Minibinder substitutions against a tetratricopeptide repeat-containing protein

The target is a tetratricopeptide repeat-containing protein, and the sequence used here may be one domain of it.

Target sequence: MIMDNFIKSLDSDHPPSPISIYLQALWYDAKGNWEQAHQLVQDIETAEGSLIHAYLHRKEGDIANAGYWYRRAGKLLPEISLKQEWENIVKAFLL

The site is mostly helical. It includes histidines (H38, H53, H57), an acidic turn (E60, G61, D62) and the helix that follows it, which carries I63, A64, N65, G67, Y68, W69 and R71. The binder is a helical miniprotein of 75 residues ending in a proline-rich tail.

Starting binder: MTKFEQLAQAVREAIDEALRTDDAELVRRLVREMRRIGAEAKRSPELTAAEKTTVDALIIQLYEVAPARHGIPPP

The two are predicted to dock like this:
């Protein structure tokens, strides 16, 4: 799936299927359903899950919580915009 | 006590308790409270930027203690 098709899928009521749980979380986040996105990743222990978890807390403004999850992902707190981070994460998972 | 002192003291007490206790459920409640305290500090006009940074730094300390000692990550 390419980025333009993933973005276009946001016009639908359901995420594309099949896609990874990571892409599902990023899809729900972009739909404005932060709670569903958080629920999908909150118990995931991988670096990938931790990165999305961190992004969600940065988006909501809980920088202390975000910092914990960025460290679990092996990353520093980003200085790029939330929009650019979302796009970078989606691109990484679509490859 | 100022608003800053109230919030900072609450976080320091949570850190001390997380270091002392064997009660994982108590620590889970303390960790959940940090979202409320952080939000209150962020929105409060009574705290300076430096004071808000200090409250965040204290919350970060609890977020290091709780996973390390009790296996309880931030939510």
């Amino acid at each position: 799936m390419i980025m333009d098709n993933f973005i276009k899928s946001l016009d639908s009521d359901h995420p594309p299927s099949p896609i990874s749980i990571y892409l599902q979380a990023l899809w729900y986040d972009a739909k404005g359903n932060w709670e569903q996105a958080h629920q999908l990743v909150q118990d995931i222990e991988t670096a990938e899950g931790s990165l999305i978890h961190a992004y969600l807390h940065r988006k909501e403004g809980d920088i202390a919580n975000a910092g914990y999850w960025y460290r679990r992902a092996g990353k520093l707190l980003p200085e790029i915009s939330l929009k650019q981070e979302w796009e970078n994460i989606v691109k990484a998972f679509l490859l | 006590m100022t608003k800053f002192e109230q919030l900072a003291q609450a976080v320091r007490e949570a850190i001390d308790e997380a270091l002392r206790t064997d009660d994982a459920e108590l620590v889970r409640r303390l960790v959940r409270e940090m979202r409320r305290i952080g939000a209150e500090a962020k929105r409060s006009p009574e705290l300076t930027a430096a004071e808000k940074t200090t409250v965040d730094a204290l919350i970060i300390q609890l977020y290091e203690v709780a996973p390390a000692r009790h296996g309880i990550p931030p939510p």

All structures and binding effects described here are computed estimates that only experiments could confirm. Each mutant is made from, and compared with, the parent sequence, meaning the best design up to that point.

Mutant 1. P75Q replaces the binder's last residue, a proline whose backbone hydrogen-bonds to target H57 and N65. The takeaway for P75Q is that predicted binding improves. The glutamine's backbone now bonds to target H38, H53 and H57, and binder P74 gains packing against target N65. Without the proline ring, the chain end may settle more easily among the histidines. P75Q is carried forward.

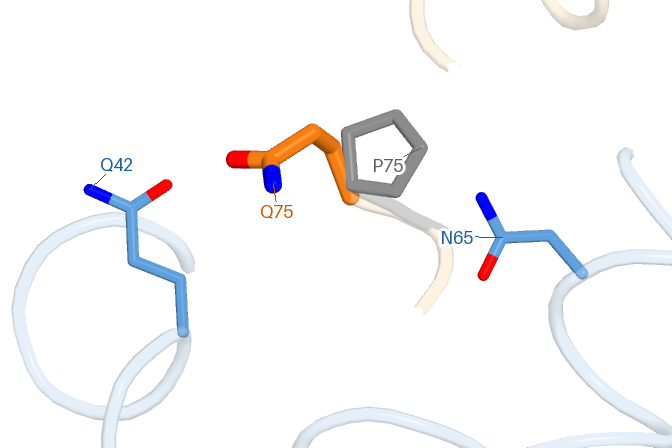
P75Q near target Q42 and N65, with the old side chain in gray, the new one in orange and target residues in blue. These views use one predicted model apiece and draw its polar contacts as dashes; some don't hold up in repeat predictions, and the text doesn't count them.

Mutant 2. K42N changes a lysine in the binder's second helix that only grazes target E60 and G61. With K42N in place, modelled binding is weaker than for the parent sequence. The asparagine keeps just a faint contact with G61. A short, neutral side chain probably gives up some attraction to the acidic turn, even though the lysine forms no salt bridge. K42 stays.

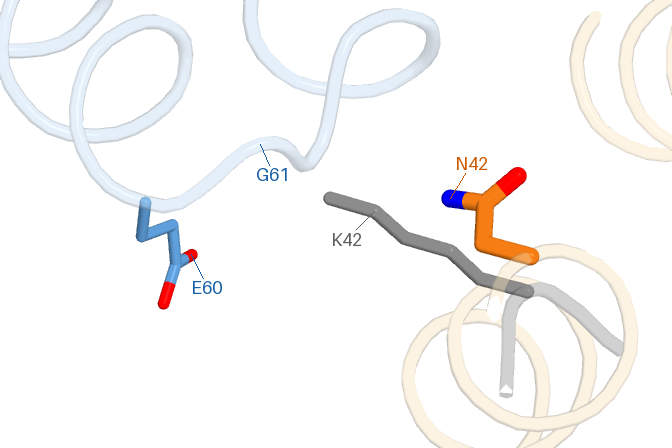
K42N beside target E60 and G61.

Mutant 3. Y63F removes the hydroxyl from a tyrosine in the binder's third helix that rests against target A64 and N65. The predicted outcome for engagement of the target is a large loss. No reliable bound arrangement emerges, so there are no new contacts to inspect. Since the ring is retained, the hydroxyl appears to matter, although the parent's contacts show no hydrogen bond that would explain why. Y63 stays.

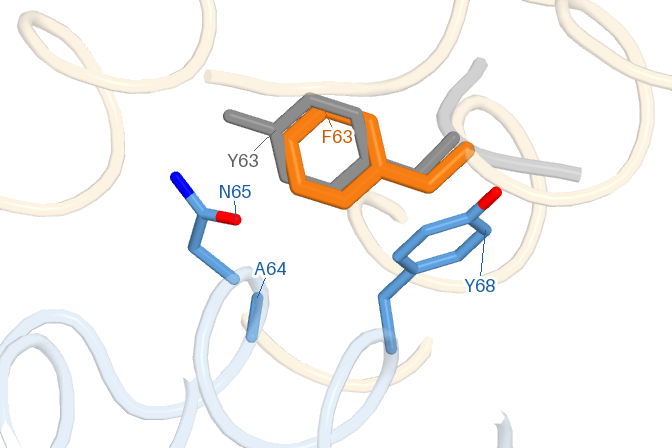
Y63F with target A64, N65 and Y68.

Mutant 4. Q75L puts leucine at the binder's end, where the glutamine backbone bonds to target H38, H53 and H57. The model marks Q75L as probably a worse binder. The same backbone bonds remain, so the contacts do not account for the difference. One possibility is that a hydrophobic side chain is poorly suited to these polar surroundings. The parent sequence is unchanged.

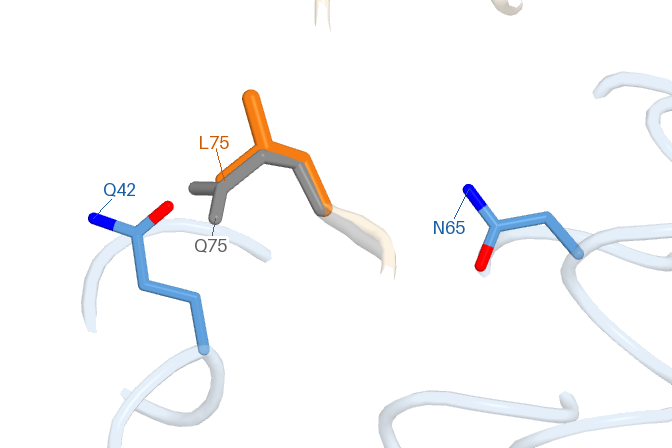
Q75L with target Q42 and N65.

Mutant 5. I60V/Y63F/Q75N alters binder I60, which lies against target A64, Y63, which meets A64 and N65, and Q75, whose backbone bonds to the histidines. According to the prediction, the combination makes the binder far worse at holding the target. The complex cannot be modelled with confidence. Y63F does this by itself, so little can be learned about I60V or Q75N. None of the substitutions is kept.

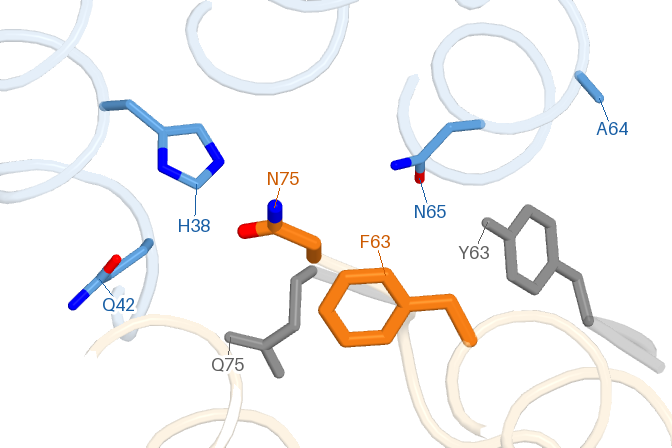
The Q75N and Y63F substitutions with target H38, Q42, A64 and N65.

Mutant 6. K42R returns to the binder lysine that brushes target E60 and G61. The computed binding outcome, with the parent sequence as the point of comparison, is a gain. The arginine packs against target G61 and D62 and forms a salt bridge with D62, while binder P74 loses its contact with target N65. Arginine's reach and broad charged group probably suit the acidic turn better than lysine does, which also fits the loss with asparagine. K42R joins the parent sequence.

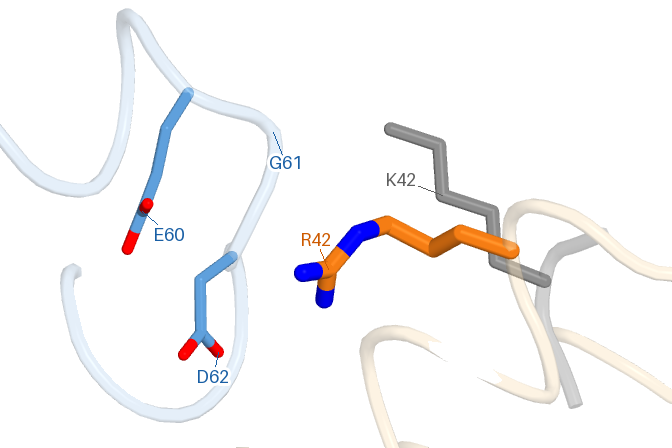
K42R with target E60, G61 and D62.

Mutant 7. Y63I puts a branched aliphatic residue in place of the binder tyrosine lying on target A64 and N65. The takeaway here is that predicted binding deteriorates sharply. The model finds no dependable way to seat the binder. Together with the phenylalanine result, this suggests that hydrophobic bulk alone cannot stand in for tyrosine. The substitution is dropped.

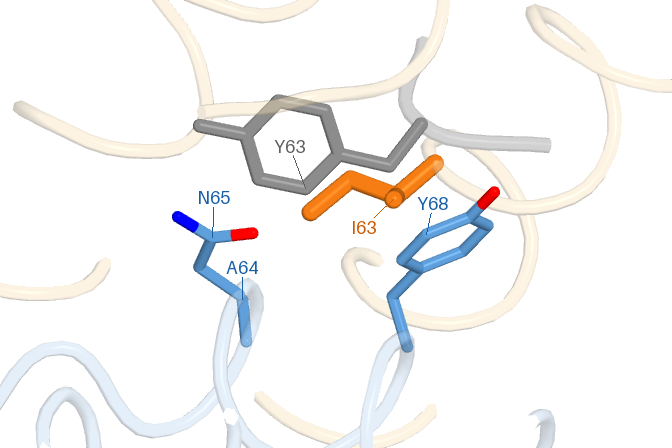
Y63I with target A64, N65 and Y68.

Mutant 8. R35H/R42K/I59A changes both binder arginines facing the acidic turn, plus an isoleucine. In the parent, R35 packs against target H57 and forms a salt bridge with E60, R42 engages G61 and D62, and I59 lightly touches A64. With these substitutions in place, predicted binding is much weaker than for the parent sequence. Binder H35 only skims target E60 and D62, K42 hydrogen-bonds to the E60 backbone, and A59 still grazes A64. Binder P74 regains target N65. The loss of the arginines' salt bridges is a likely cause, but the individual effects cannot be separated. The parent sequence stands.

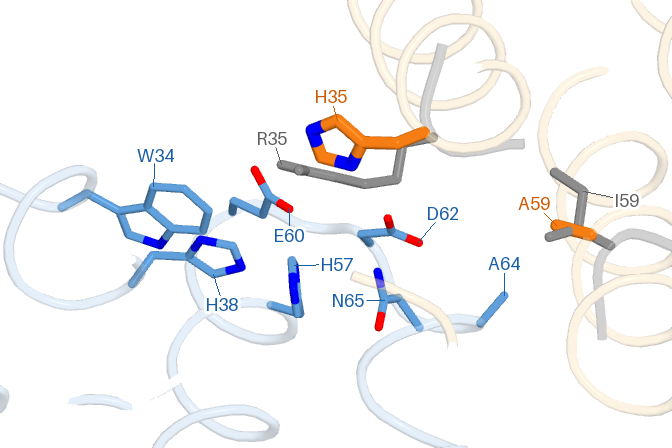
The R35H and I59A substitutions with target W34, H38, H57, E60, D62, A64 and N65.

Mutant 9. A14S/E51Q/D56Y changes binder A14 and E51, which have no consistent contact with the target, and D56, which is at the fringe of target A64. The predicted outcome for target engagement is an improvement. Binder Y56 packs against target I63 and A64, while S14 and Q51 make no lasting contact. Binder I60 gains target G67 and binder Y63 gains target Y68, and the salt bridge to target D62 passes from R42 to R35. An aromatic ring plausibly covers this nonpolar patch better than a carboxylate, although D56Y is never tested alone. All three substitutions are carried forward.

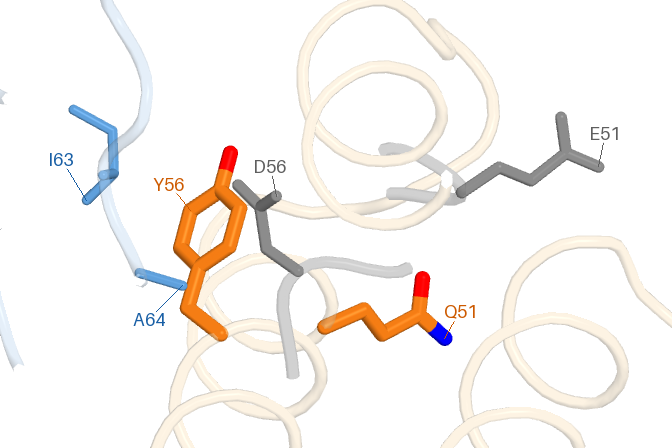
The D56Y and E51Q substitutions, with target I63 and A64.

Mutant 10. P67S replaces a proline in the binder's third helix that sits against target Y68. The prediction marks P67S as probably a better binder. The serine preserves that packing and adds a hydrogen bond to Y68. A small polar residue seems to suit this spot because it can both approach the ring and bond to the tyrosine, and removing a proline may also relax the helix. P67S enters the parent sequence.

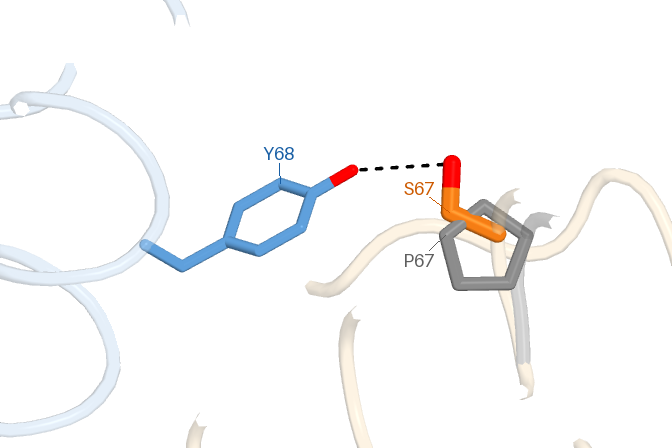
P67S against target Y68.

Mutant 11. L19R/T53N/Q75P alters binder L19 and T53, neither in regular contact with the target, and restores proline in place of Q75, whose backbone bonds to target H38, H53 and H57. According to the prediction, the set makes the binder no better or worse at holding the target. R19 and N53 remain out of steady contact, and the P75 backbone returns to target H57 and N65. Glutamine's earlier advantage may matter less in this improved background, or the other substitutions may offset its loss. The parent sequence is retained.

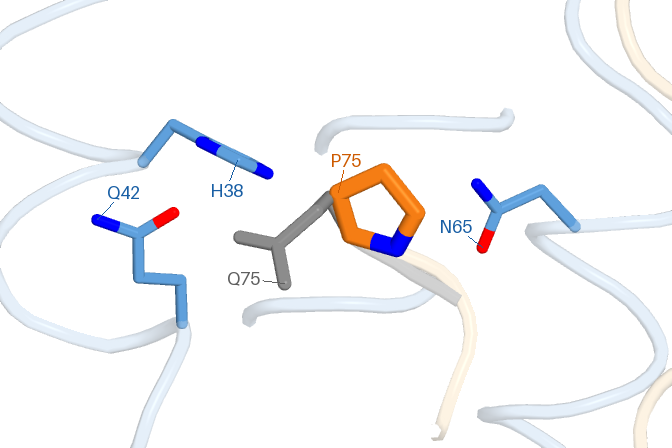
The Q75P substitution with target H38, Q42 and N65.

Mutant 12. Y63T places a small hydroxyl-bearing residue where the binder tyrosine now meets target A64, N65 and Y68. Against the parent sequence, the computed binding outcome is a heavy loss. The binder's placement is too uncertain to assign contacts. Neither a hydroxyl on a short side chain nor a ring without one is enough, so the position appears to need the whole tyrosine. Y63 is kept.

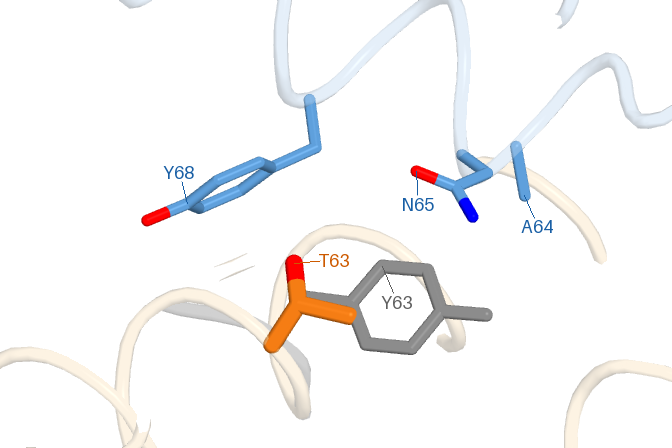
Y63T, laid onto the parent's pose, with target A64, N65 and Y68.

Mutant 13. I60S changes the binder isoleucine that packs against target A64, G67 and R71. The takeaway for I60S is that modelled binding falls steeply. The binder shifts on the target, leaving the serine in only glancing contact with target D62, A64 and N65. Binder R42 loses target G61 and binder Y56 loses target I63, while R35 finds new partners in target Q42 and D43. Isoleucine probably holds the helix in register by filling the space over the small A64 and G67, which a short polar side chain cannot do. I60 stays.

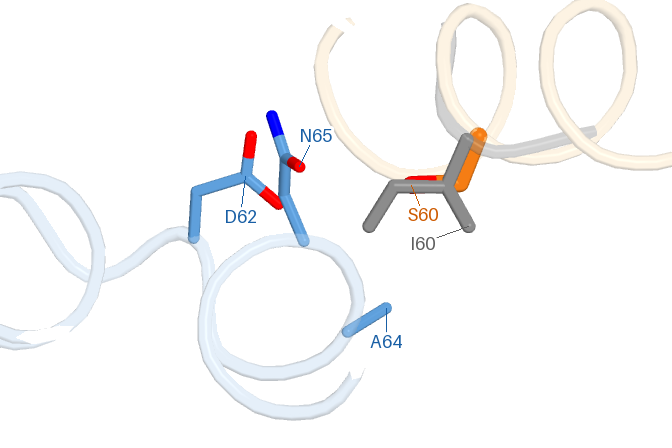
I60S with target D62, A64 and N65, the parent binder laid onto the mutant's pose.

Mutant 14. I60G removes that same binder side chain from target A64, G67 and R71 altogether. With I60G in place, predicted binding is weaker than for the parent sequence. The glycine hardly reaches A64, and binder Y56 loses its packing there, although binder E64 gains a salt bridge with target R72. Missing nonpolar bulk again seems responsible. The contacts do not settle why glycine costs less than serine, but it avoids putting a hydroxyl on a nonpolar patch. I60G is not kept.

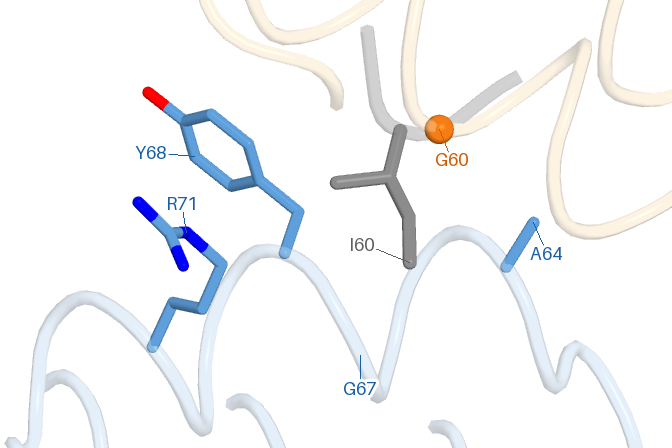
I60G with target A64, G67, Y68 and R71.

Mutant 15. P74A changes a proline in the binder's tail that, in the current parent, lies against target N65 and Y68. The predicted outcome for engagement of the target is a loss. The alanine keeps only Y68, and neighbouring binder P73 loses its own contact with that tyrosine. The proline probably supplies both packing surface and the stiffness that positions the tail. P74 stays.

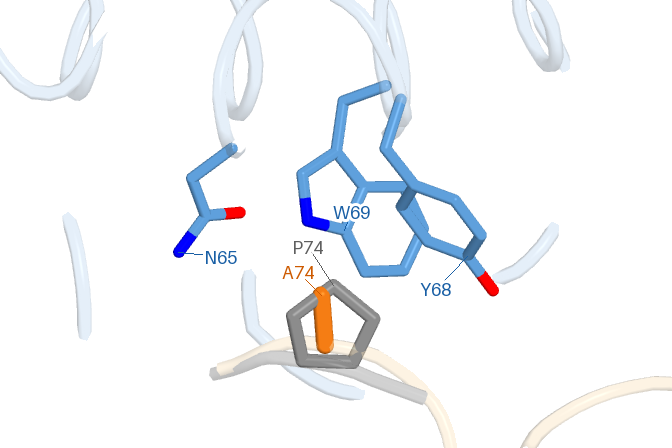
P74A with target N65, Y68 and W69.

Mutant 16. R42Y/Y63L/E64V alters three interface positions of the binder. R42 packs against target G61 and bonds to its backbone, Y63 meets target A64, N65 and Y68, and E64 touches target Y68 and forms a salt bridge with R71. The model marks this combination as probably a worse binder. Binder Y42 lies against target I63, L63 retains only Y68, and V64 touches Y68 and R71 without the charge pairing. Binder I60 also loses target R71, and P73 loses Y68. The new hydrophobic contacts apparently fail to make up for the lost polar bonds and tyrosine packing, but no single substitution can be blamed. None is carried forward.

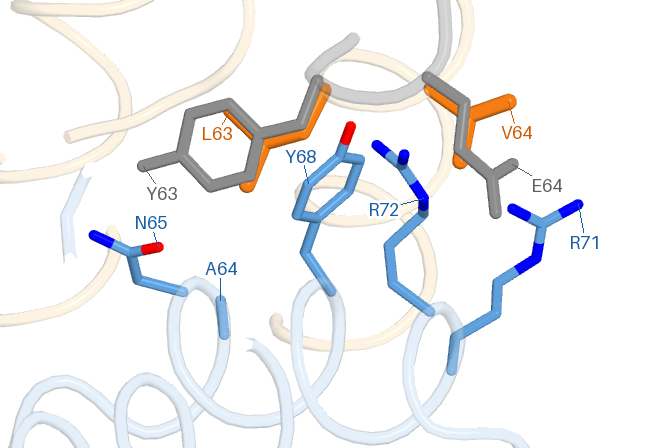
The Y63L and E64V substitutions with target A64, N65, Y68, R71 and R72.

The best design overall is mutant 10, which carries A14S/K42R/E51Q/D56Y/P67S/P75Q relative to the start. It is predicted to bind far better than the starting binder, and its interface is modelled with confidence.

Final binder: MTKFEQLAQAVRESIDEALRTDDAELVRRLVREMRRIGAEARRSPELTAAQKTTVYALIIQLYEVASARHGIPPQ

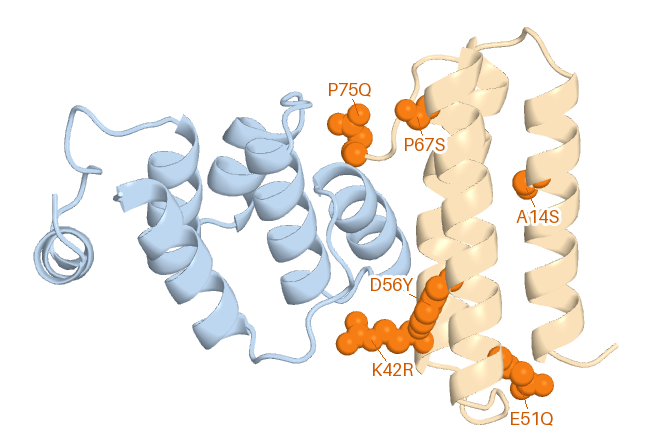
The whole final complex, with the target in pale blue, the binder in pale orange and side chains that differ from the start as orange spheres.

The predictions favor a binder whose third helix covers the target from I63 to R71. Binder position 63 calls for tyrosine over target A64, N65 and Y68, and position 60 for a bulky nonpolar residue such as isoleucine over A64 and G67. Binder I59 and Y56 extend this packing, though the evidence for Y56 comes from a combined mutant. Serine is preferred to proline at binder position 67, where it hydrogen-bonds to target Y68.

Around this core, the models favor complementary charge, with binder R35 and R42 facing the target's acidic turn and binder E64 opposite target R71. Of these, only position 42 is tested alone. In the tail, binder P73 and P74 lie against target Y68, and a terminal glutamine presents its backbone to the histidines, although its advantage over proline may depend on the background. The predictions argue against replacing binder Y63, shrinking I60, putting a short neutral residue at 42, exchanging P74 for alanine or ending the chain with leucine.